# Tuning an antibody against a bacterial protein tyrosine phosphatase

The target is a bacterial protein tyrosine phosphatase: MNAKSMRILFLCTRNSCRSIMAEAITNHYSNGRYLSFSAGSVPTGKVHPKALKTLANHDIKPNAPRSKSWNEFKSESIDLVITVCDQVARESCPIFLGHPKILHWSIPDPAKVKGSEMQINNGFEEVFSQLKQRIEKELLS

The starting binder is an antibody Fv: VH: QITLKESGPTLVKPTQTLTLTCTVSGFSLADYFVHWIRQPPGKALEWLGVIYTSGVTRYNAAFMSRLTITKDNSKNQVVLTMNNMDPVDTATYYCARATDYSVDFAYWGQGTLVTVSS VL: DIQMTQSPSSLSASVGDRVTITCKASQDIDIFLAWYQQKPGKAPKLLIYDADDRATGVPDRFSGSGYGTDFTFTISSLQPEDIATYFCQQQYIATSTFGQGTKLEIK

Predicted structure:
Amino acid sequence: MNAKSMRILFLCTRNSCRSIMAEAITNHYSNGRYLSFSAGSVPTGKVHPKALKTLANHDIKPNAPRSKSWNEFKSESIDLVITVCDQVARESCPIFLGHPKILHWSIPDPAKVKGSEMQINNGFEEVFSQLKQRIEKELLS
Amino acid sequence: QITLKESGPTLVKPTQTLTLTCTVSGFSLADYFVHWIRQPPGKALEWLGVIYTSGVTRYNAAFMSRLTITKDNSKNQVVLTMNNMDPVDTATYYCARATDYSVDFAYWGQGTLVTVSS
Amino acid sequence: DIQMTQSPSSLSASVGDRVTITCKASQDIDIFLAWYQQKPGKAPKLLIYDADDRATGVPDRFSGSGYGTDFTFTISSLQPEDIATYFCQQQYIATSTFGQGTKLEIK
């Protein structure tokens, strides 16, 4: 039987872009080594369409992506928490079961990129690249 | 067209329980959160709570001991229940929904004034 | 909870004037501040979110700026229909809090 996957919770305030992409990237490349989730402290309730398009450009299909409250994970056993925006790293997050180690990745908000459609799309691709590089270096190496 | 409409009693006596219903149209409660906010006459808005799509709730700590928010997706209804009403709870009560992709309240009901007095 | 302190509490200006309203947060709220307009007997109307982003359909005379604890809302050229009370709101934590409002009158 498989060894139990390490459970990772990616946090960002809105849970609409960065944490959604981090969840999907980790699940896609981990080959079952990790089972990752995402949540927000103040979720929008909607995943940003350009986050989904960016994942699709890289042939990554997220599993039922949803913008959701970190309160949904209070009864879940979590091994590792990774905050992906500076705002949520400054908040007092709930105590999660499993006493997870907490890491912080400072990732810029692609939803704040202004300009042409191409400039906005490039902003999402840049954030994807930063997330993938972090995941490869810190989780998959 | 997205609409929210509050309904319920306009007069409540002290110690009684207030029940307000928010009826929504133009969107599904399976897809969007609904918030309750109130405004005492001449005073600032006060956020009361939210019900998430999963049915999980979050409440303002100042009210959580006497506040319950529930919903019925098939009826397009979100229900606010507030126990032990006091004259200081006199306010216009609103239900509200955010825009897509933000948490800011772009859609509000018309509000219902609830007066708490003997 | 995060306290929002708004100033001035009231303001009187002429049509065409530049109007500025400020909002201070009791702690760092990053960019997560919204501005609303409320006319008597009506629900609030969202004008600005995330400190500087204009909501759909809002005229470009309305603008916002700020980061951290100090935020500014500006009407570049006051119009007669802008008579209202204006509120800030923090969205940094789930227990959202609002400023007490600025009542704007036209001379």

Residues are numbered sequentially along each chain. Every structure and binding effect described here is inferred by computation, and none has been measured.

The site spans loops and neighbouring helices. At the start, heavy-chain Phe33 lies against the target's Pro43, Thr44 and Gly45, while heavy-chain Val103 meets its Arg14, Val42 and Thr44. Light-chain aromatic rings sit by target Gln87, and light-chain aspartates pair with target Arg90 and Lys114.

1. Q: What does heavy-chain F33N do in CDR-H1? A: It is predicted to impair binding. Phe33 covers target Pro43, Thr44 and Gly45, whereas the asparagine mutant cannot be placed reliably. A small polar amide probably makes a poor substitute for a flat ring against this loop.

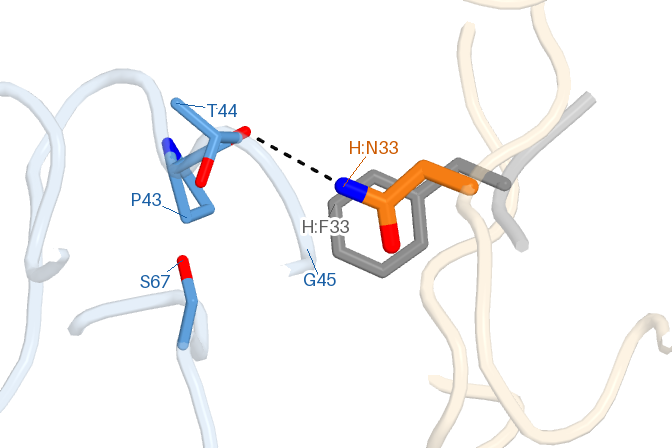
Heavy-chain F33N, with the old side chain gray, the new one orange, and target Pro43, Thr44, Gly45 and Ser67 blue. In every panel, a dashed line is a polar contact in that particular model; the text counts only contacts that most of the models share.

2. Q: How does light-chain F32Y, which adds a hydroxyl in CDR-L1, fare? A: Computed binding goes up. Phenylalanine rests against target Arg14 and Gln87, while tyrosine keeps only Arg14. Heavy-chain Tyr101 also loses touch with target Val47, and light-chain Tyr92 loses a hydrogen bond to the backbone of target Gln87. These losses do not explain the gain, but F32Y is carried forward.

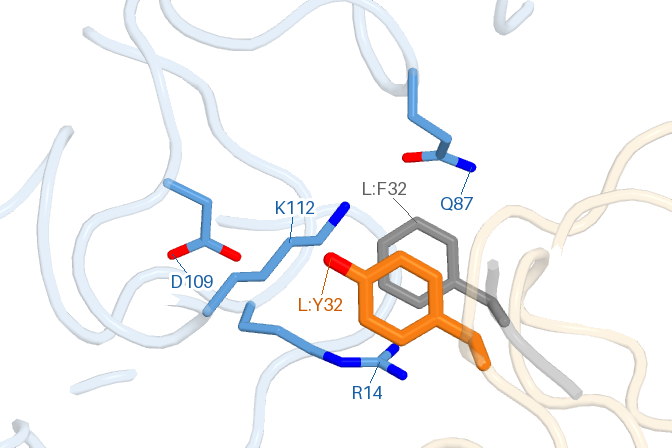
Light-chain F32Y beside target Arg14, Gln87, Asp109 and Lys112.

3. Q: What happens with heavy-chain V103Q in CDR-H3? A: The mutant ranks far lower than the best design so far. Valine nestles among target Arg14, Val42 and Thr44, and with glutamine no dependable complex emerges. The longer, polar side chain may fit badly in a space suited to a compact, nonpolar one.

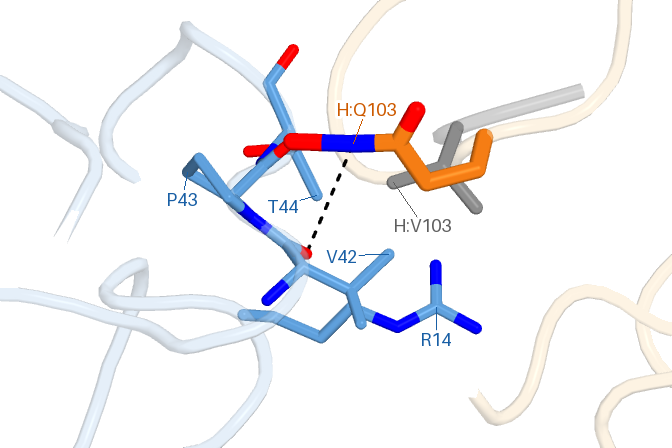
Heavy-chain V103Q among target Arg14, Val42, Pro43 and Thr44.

4. Q: What about heavy-chain D100E together with light-chain Y92W? A: The pair is predicted to be severely damaging. Asp100, in CDR-H3, only grazes target Lys46. Tyr92, in CDR-L3, leans on target Gln87, bonds to it through its own backbone, and hydrogen-bonds to target Arg90. Both replacements add bulk, but the mutant's placement is uncertain and neither can be blamed alone.

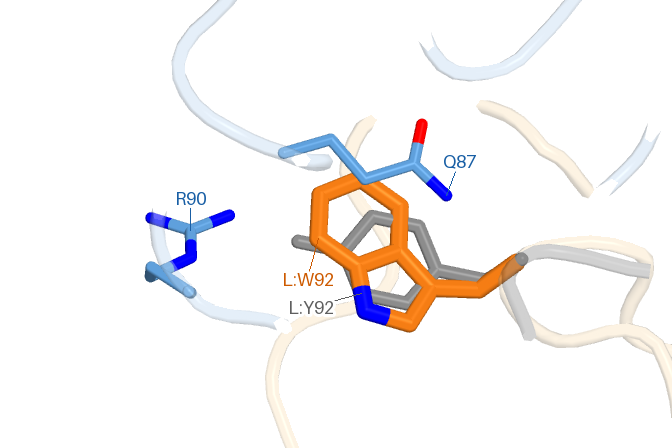
Light-chain Y92W with target Gln87 and Arg90.

5. Q: How does light-chain A94K in CDR-L3 affect the design? A: Computed binding drops sharply. Alanine sits just within reach of target Ser41 and Val42, and the lysine mutant has no trustworthy binding geometry. A long, positive side chain may be hard to accommodate here, at a site already rich in basic residues.

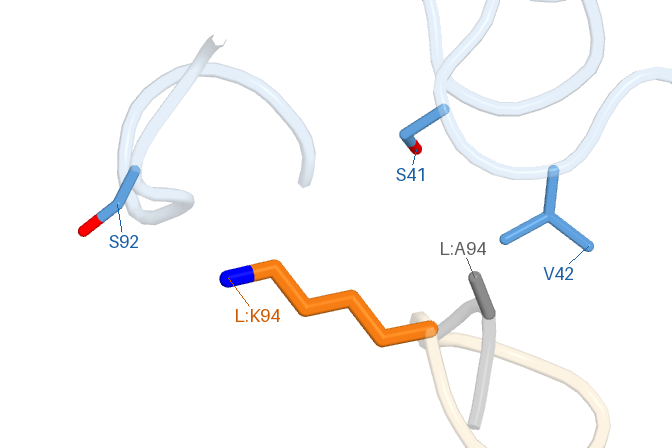
Light-chain A94K near target Ser41, Val42 and Ser92.

6. Q: What follows from light-chain D52Y in CDR-L2? A: It is predicted to be tolerated, with no clear gain, and is not kept. Aspartate forms a salt bridge with target Lys114, while tyrosine finds no lasting partner. Light-chain Asp53 also pairs with that lysine in the starting design, which may make Asp52 dispensable.

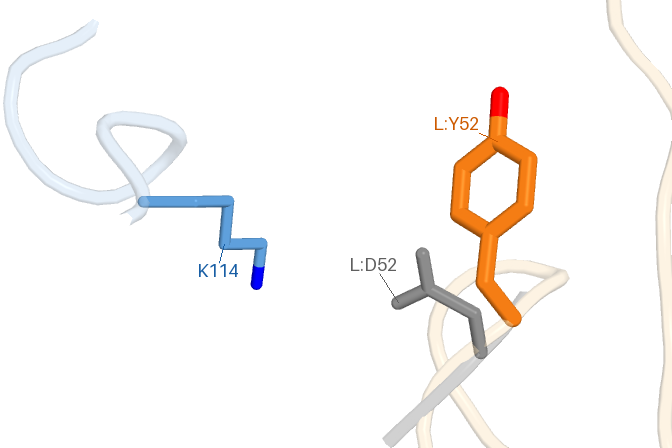
Light-chain D52Y and target Lys114.

7. Q: Where does heavy-chain D100R plus light-chain Y92F rank? A: Far lower than the best design so far. Arginine reverses a charge on the fringe of target Lys46, and phenylalanine removes the hydroxyl from a residue that contacts target Gln87 and hydrogen-bonds to Arg90. Repulsion from the lysine is plausible, but with paired mutations and no reliable structure the cause stays open.

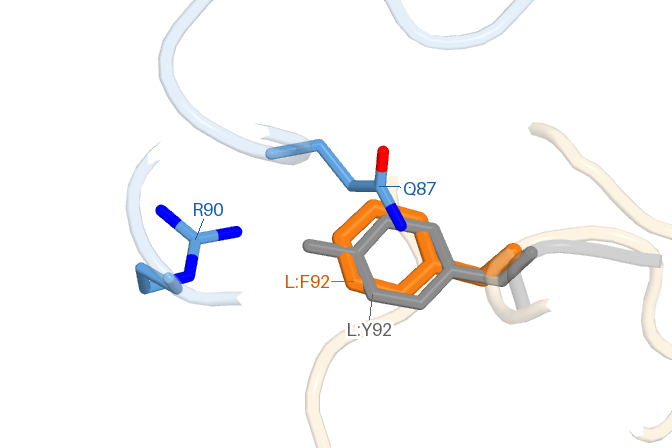
Light-chain Y92F laid onto the earlier design's pose, with target Gln87 and Arg90.

8. Q: What does a larger ring, heavy-chain F33W, do? A: It is predicted to impair binding greatly. Phenylalanine's fit over target Pro43, Thr44 and Gly45 gives way to a complex that cannot be modelled with confidence. Taken with the asparagine mutant, this suggests that size and shape matter as well as aromatic character.

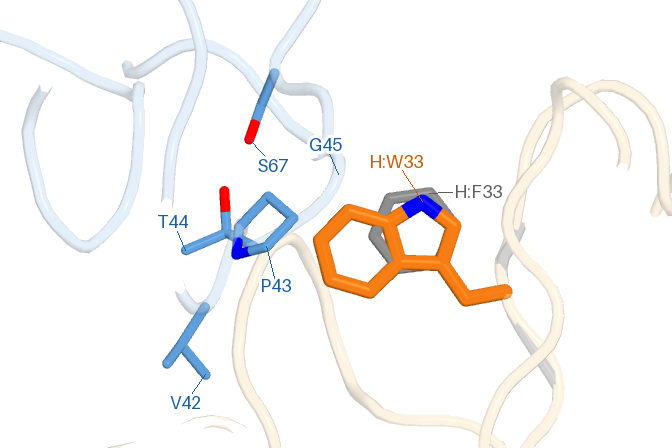
Heavy-chain F33W laid onto the earlier design's pose, with target Val42, Pro43, Thr44, Gly45 and Ser67.

9. Q: How does light-chain D30I in CDR-L1 turn out? A: The modelled interface deteriorates badly. In the best design so far, Asp30 makes a salt bridge with target Lys112. Isoleucine cannot supply that charge, which may be why the mutant settles into no convincing position.

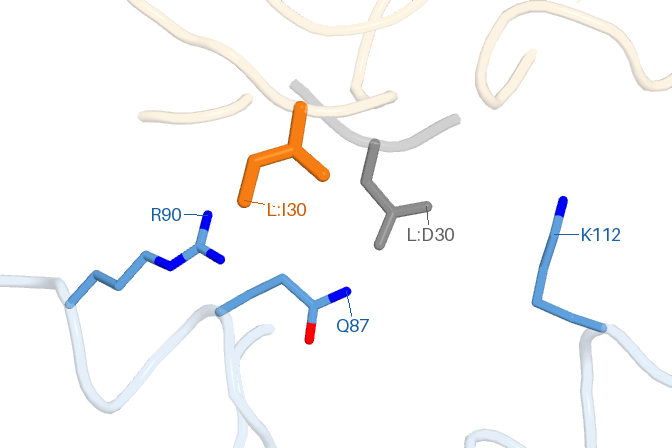
Light-chain D30I alongside target Gln87, Arg90 and Lys112.

10. Q: What is the effect of heavy-chain D31Y in CDR-H1? A: Computed binding goes down. Aspartate only brushes target Lys46, and tyrosine makes similarly faint contact with Gly45 and Lys46. The ring finds little to lie against, though such marginal contacts do not explain the decline.

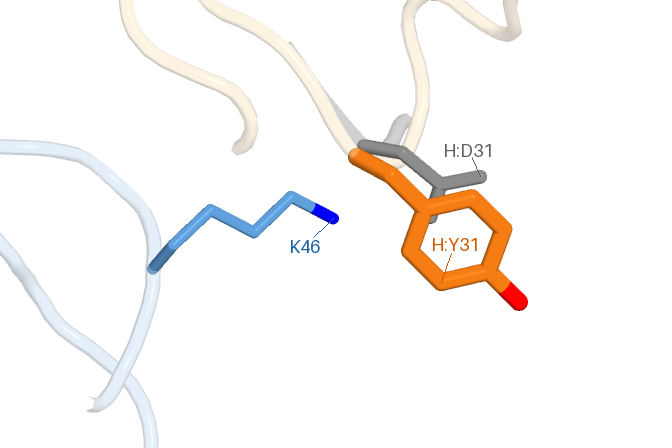
Heavy-chain D31Y next to target Lys46.

11. Q: What happens when light-chain Y92A removes the ring in CDR-L3? A: It is predicted to improve binding greatly, and is carried forward. Alanine gives up the hydrogen bond to target Arg90 but keeps the packing and backbone bond with Gln87. Light-chain Asp28 now presses against target Arg90 and light-chain Tyr32 reaches target Thr13, while heavy-chain Arg58 loses its bond to the backbone of target Ser41. Removing bulk may let the neighbouring CDR-L1 loop settle closer.

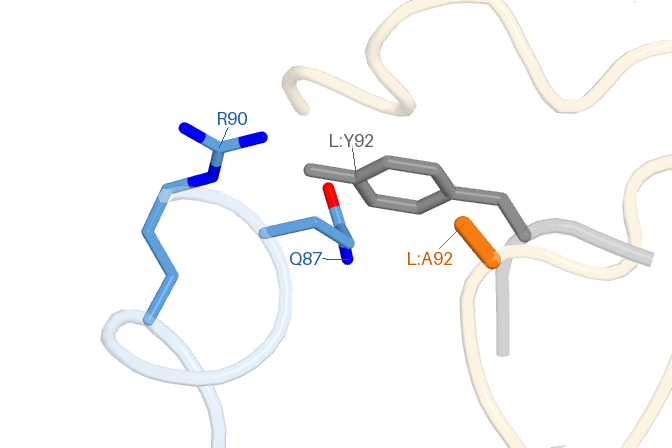
Light-chain Y92A with target Gln87 and Arg90.

12. Q: And the adjacent mutation, light-chain I93H? A: Computed binding is essentially unchanged, so isoleucine stays. Both residues lie against target Glu91, and histidine adds a backbone hydrogen bond to it. Heavy-chain Val56 gains contact with target Asn71 and Glu72, and heavy-chain Thr57 with Asn71, but light-chain Ala92 loses its backbone bond to target Gln87. The gains and the loss may offset each other.

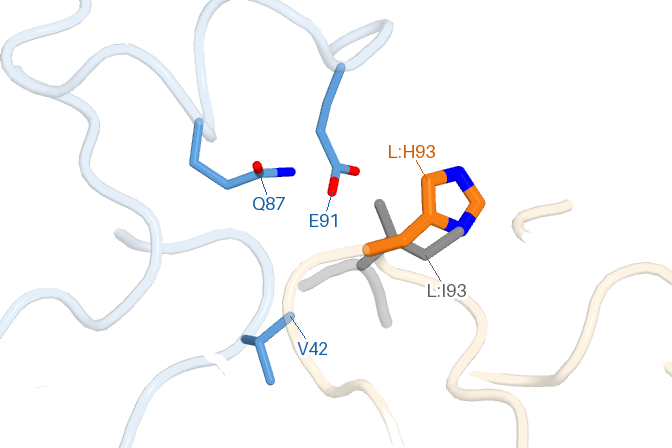
Light-chain I93H near target Val42, Gln87 and Glu91.

13. Q: How does heavy-chain D31I compare? A: It ranks about level with the best design so far and is not adopted. Asp31 by now makes a backbone hydrogen bond to target Lys46, which isoleucine merely skims. Neither that bond nor the negative charge seems essential, so tyrosine's earlier penalty may reflect its size.

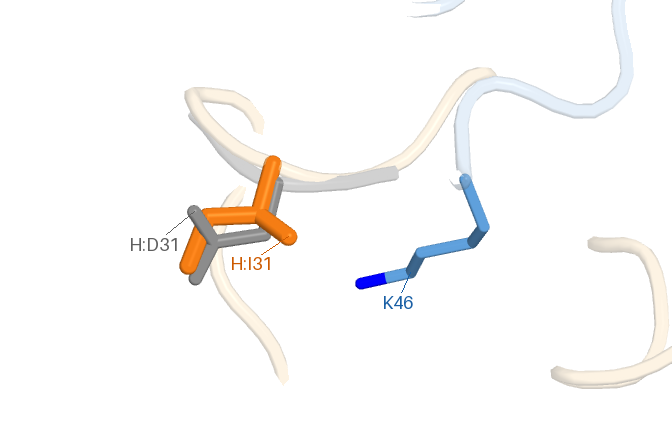
Heavy-chain D31I next to target Lys46.

14. Q: What does an acidic side chain, heavy-chain F33E, bring? A: The modelled interface deteriorates. Packing across target Pro43, Thr44 and Gly45 shrinks to a glancing contact with Thr44, although heavy-chain Val56 picks up target Glu72. A flexible, charged side chain apparently cannot replace the ring's broad face.

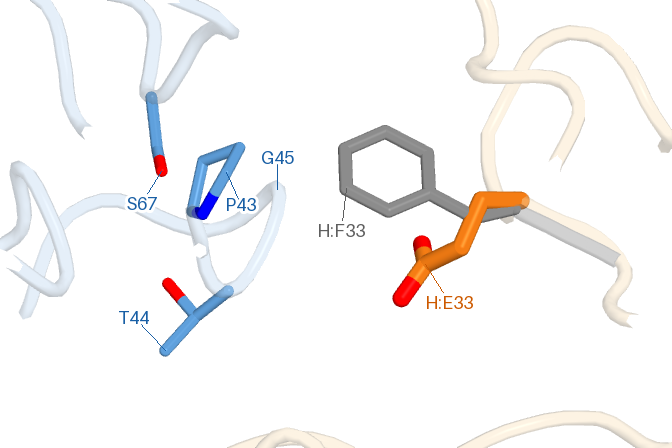
Heavy-chain F33E with target Pro43, Thr44, Gly45 and Ser67.

15. Q: What comes of combining heavy-chain R58S and light-chain I31D? A: The combination is predicted to be advantageous, and both mutations are kept. In CDR-H2, Arg58 lightly touches target Ser41, Ser69, Trp70 and Asn71, and serine only Asn71. Heavy-chain Val56 gains packing with target Asn71 and Glu72, and heavy-chain Thr57 a backbone bond to Asn71. In CDR-L1, Asp31 retains isoleucine's contact with target Lys112 and adds a salt bridge, as light-chain Asp30 loses its own to that lysine. Either mutation, or both, could account for the gain.

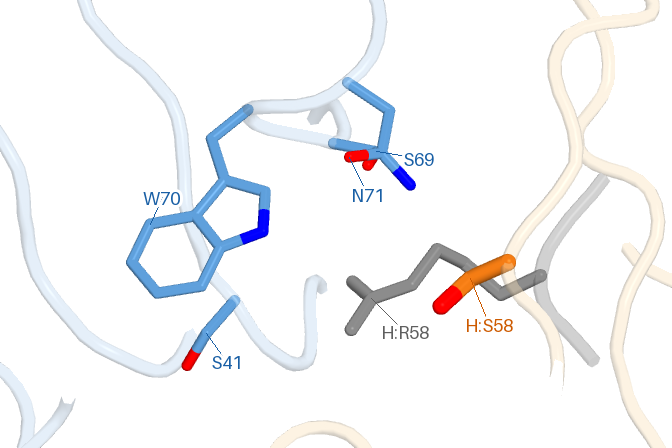
Heavy-chain R58S beside target Ser41, Ser69, Trp70 and Asn71.

16. Q: What does light-chain A92G change? A: It is predicted to be tolerated without clear benefit, so alanine remains. Glycine trades packing against target Gln87 for a backbone hydrogen bond to it. Light-chain Asp28 and Asp30 also gain contact with Gln87, and heavy-chain Val103 with target Val42. This position seems to need very little side chain.

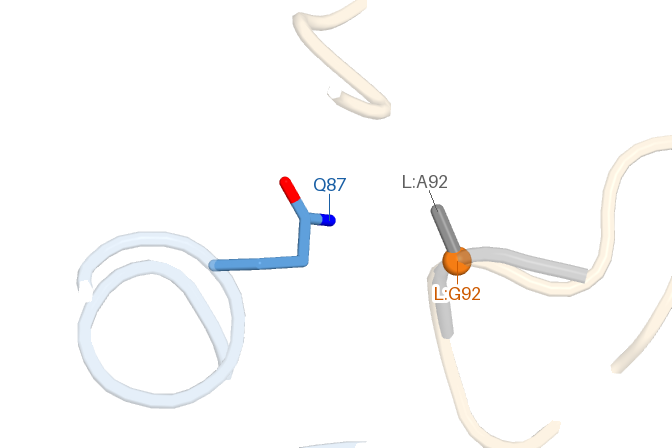
Light-chain A92G and target Gln87.

The best design overall carries heavy-chain R58S and light-chain I31D, F32Y and Y92A. It ranks far higher than the start, and its interface is modelled with confidence.

Its sequence is: VH: QITLKESGPTLVKPTQTLTLTCTVSGFSLADYFVHWIRQPPGKALEWLGVIYTSGVTSYNAAFMSRLTITKDNSKNQVVLTMNNMDPVDTATYYCARATDYSVDFAYWGQGTLVTVSS VL: DIQMTQSPSSLSASVGDRVTITCKASQDIDDYLAWYQQKPGKAPKLLIYDADDRATGVPDRFSGSGYGTDFTFTISSLQPEDIATYFCQQQAIATSTFGQGTKLEIK

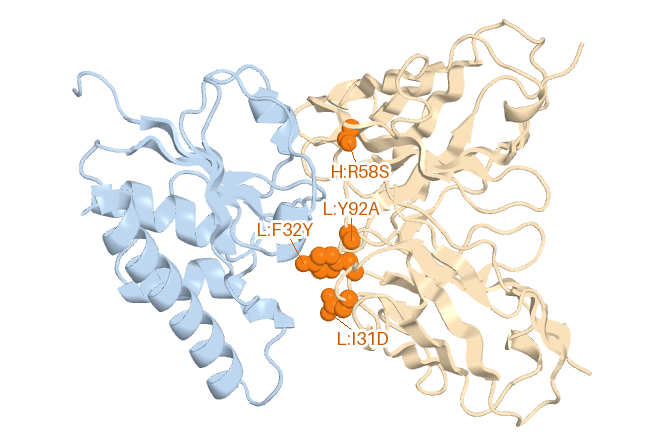
The whole final complex, with the target pale blue, the binder pale orange and the side chains that differ from the start as orange spheres.

On the heavy chain, the predictions favor closely fitting nonpolar side chains: Phe33 over the target's Pro43 to Gly45 loop, and Val103 against its Arg14 and Thr44. On the light chain, they favor tyrosine at 32, by target Thr13, Arg14 and Gln87, and a small residue at 92. They also favor acids facing the target's basic residues. In the final model, light-chain Asp28 and Asp30 pair with target Arg90, Asp31 with Lys112, and Asp53 with Lys114. Light-chain Asp31 and heavy-chain Ser58 are supported only as a pair.

The predictions leave some freedom at light-chain 52 and 93. They argue against asparagine, glutamate or tryptophan at heavy-chain 33, glutamine at heavy-chain 103, tyrosine at heavy-chain 31, isoleucine at light-chain 30 and lysine at light-chain 94. They also disfavor replacing heavy-chain Asp100 with a longer charged residue while swapping another aromatic ring into light-chain 92.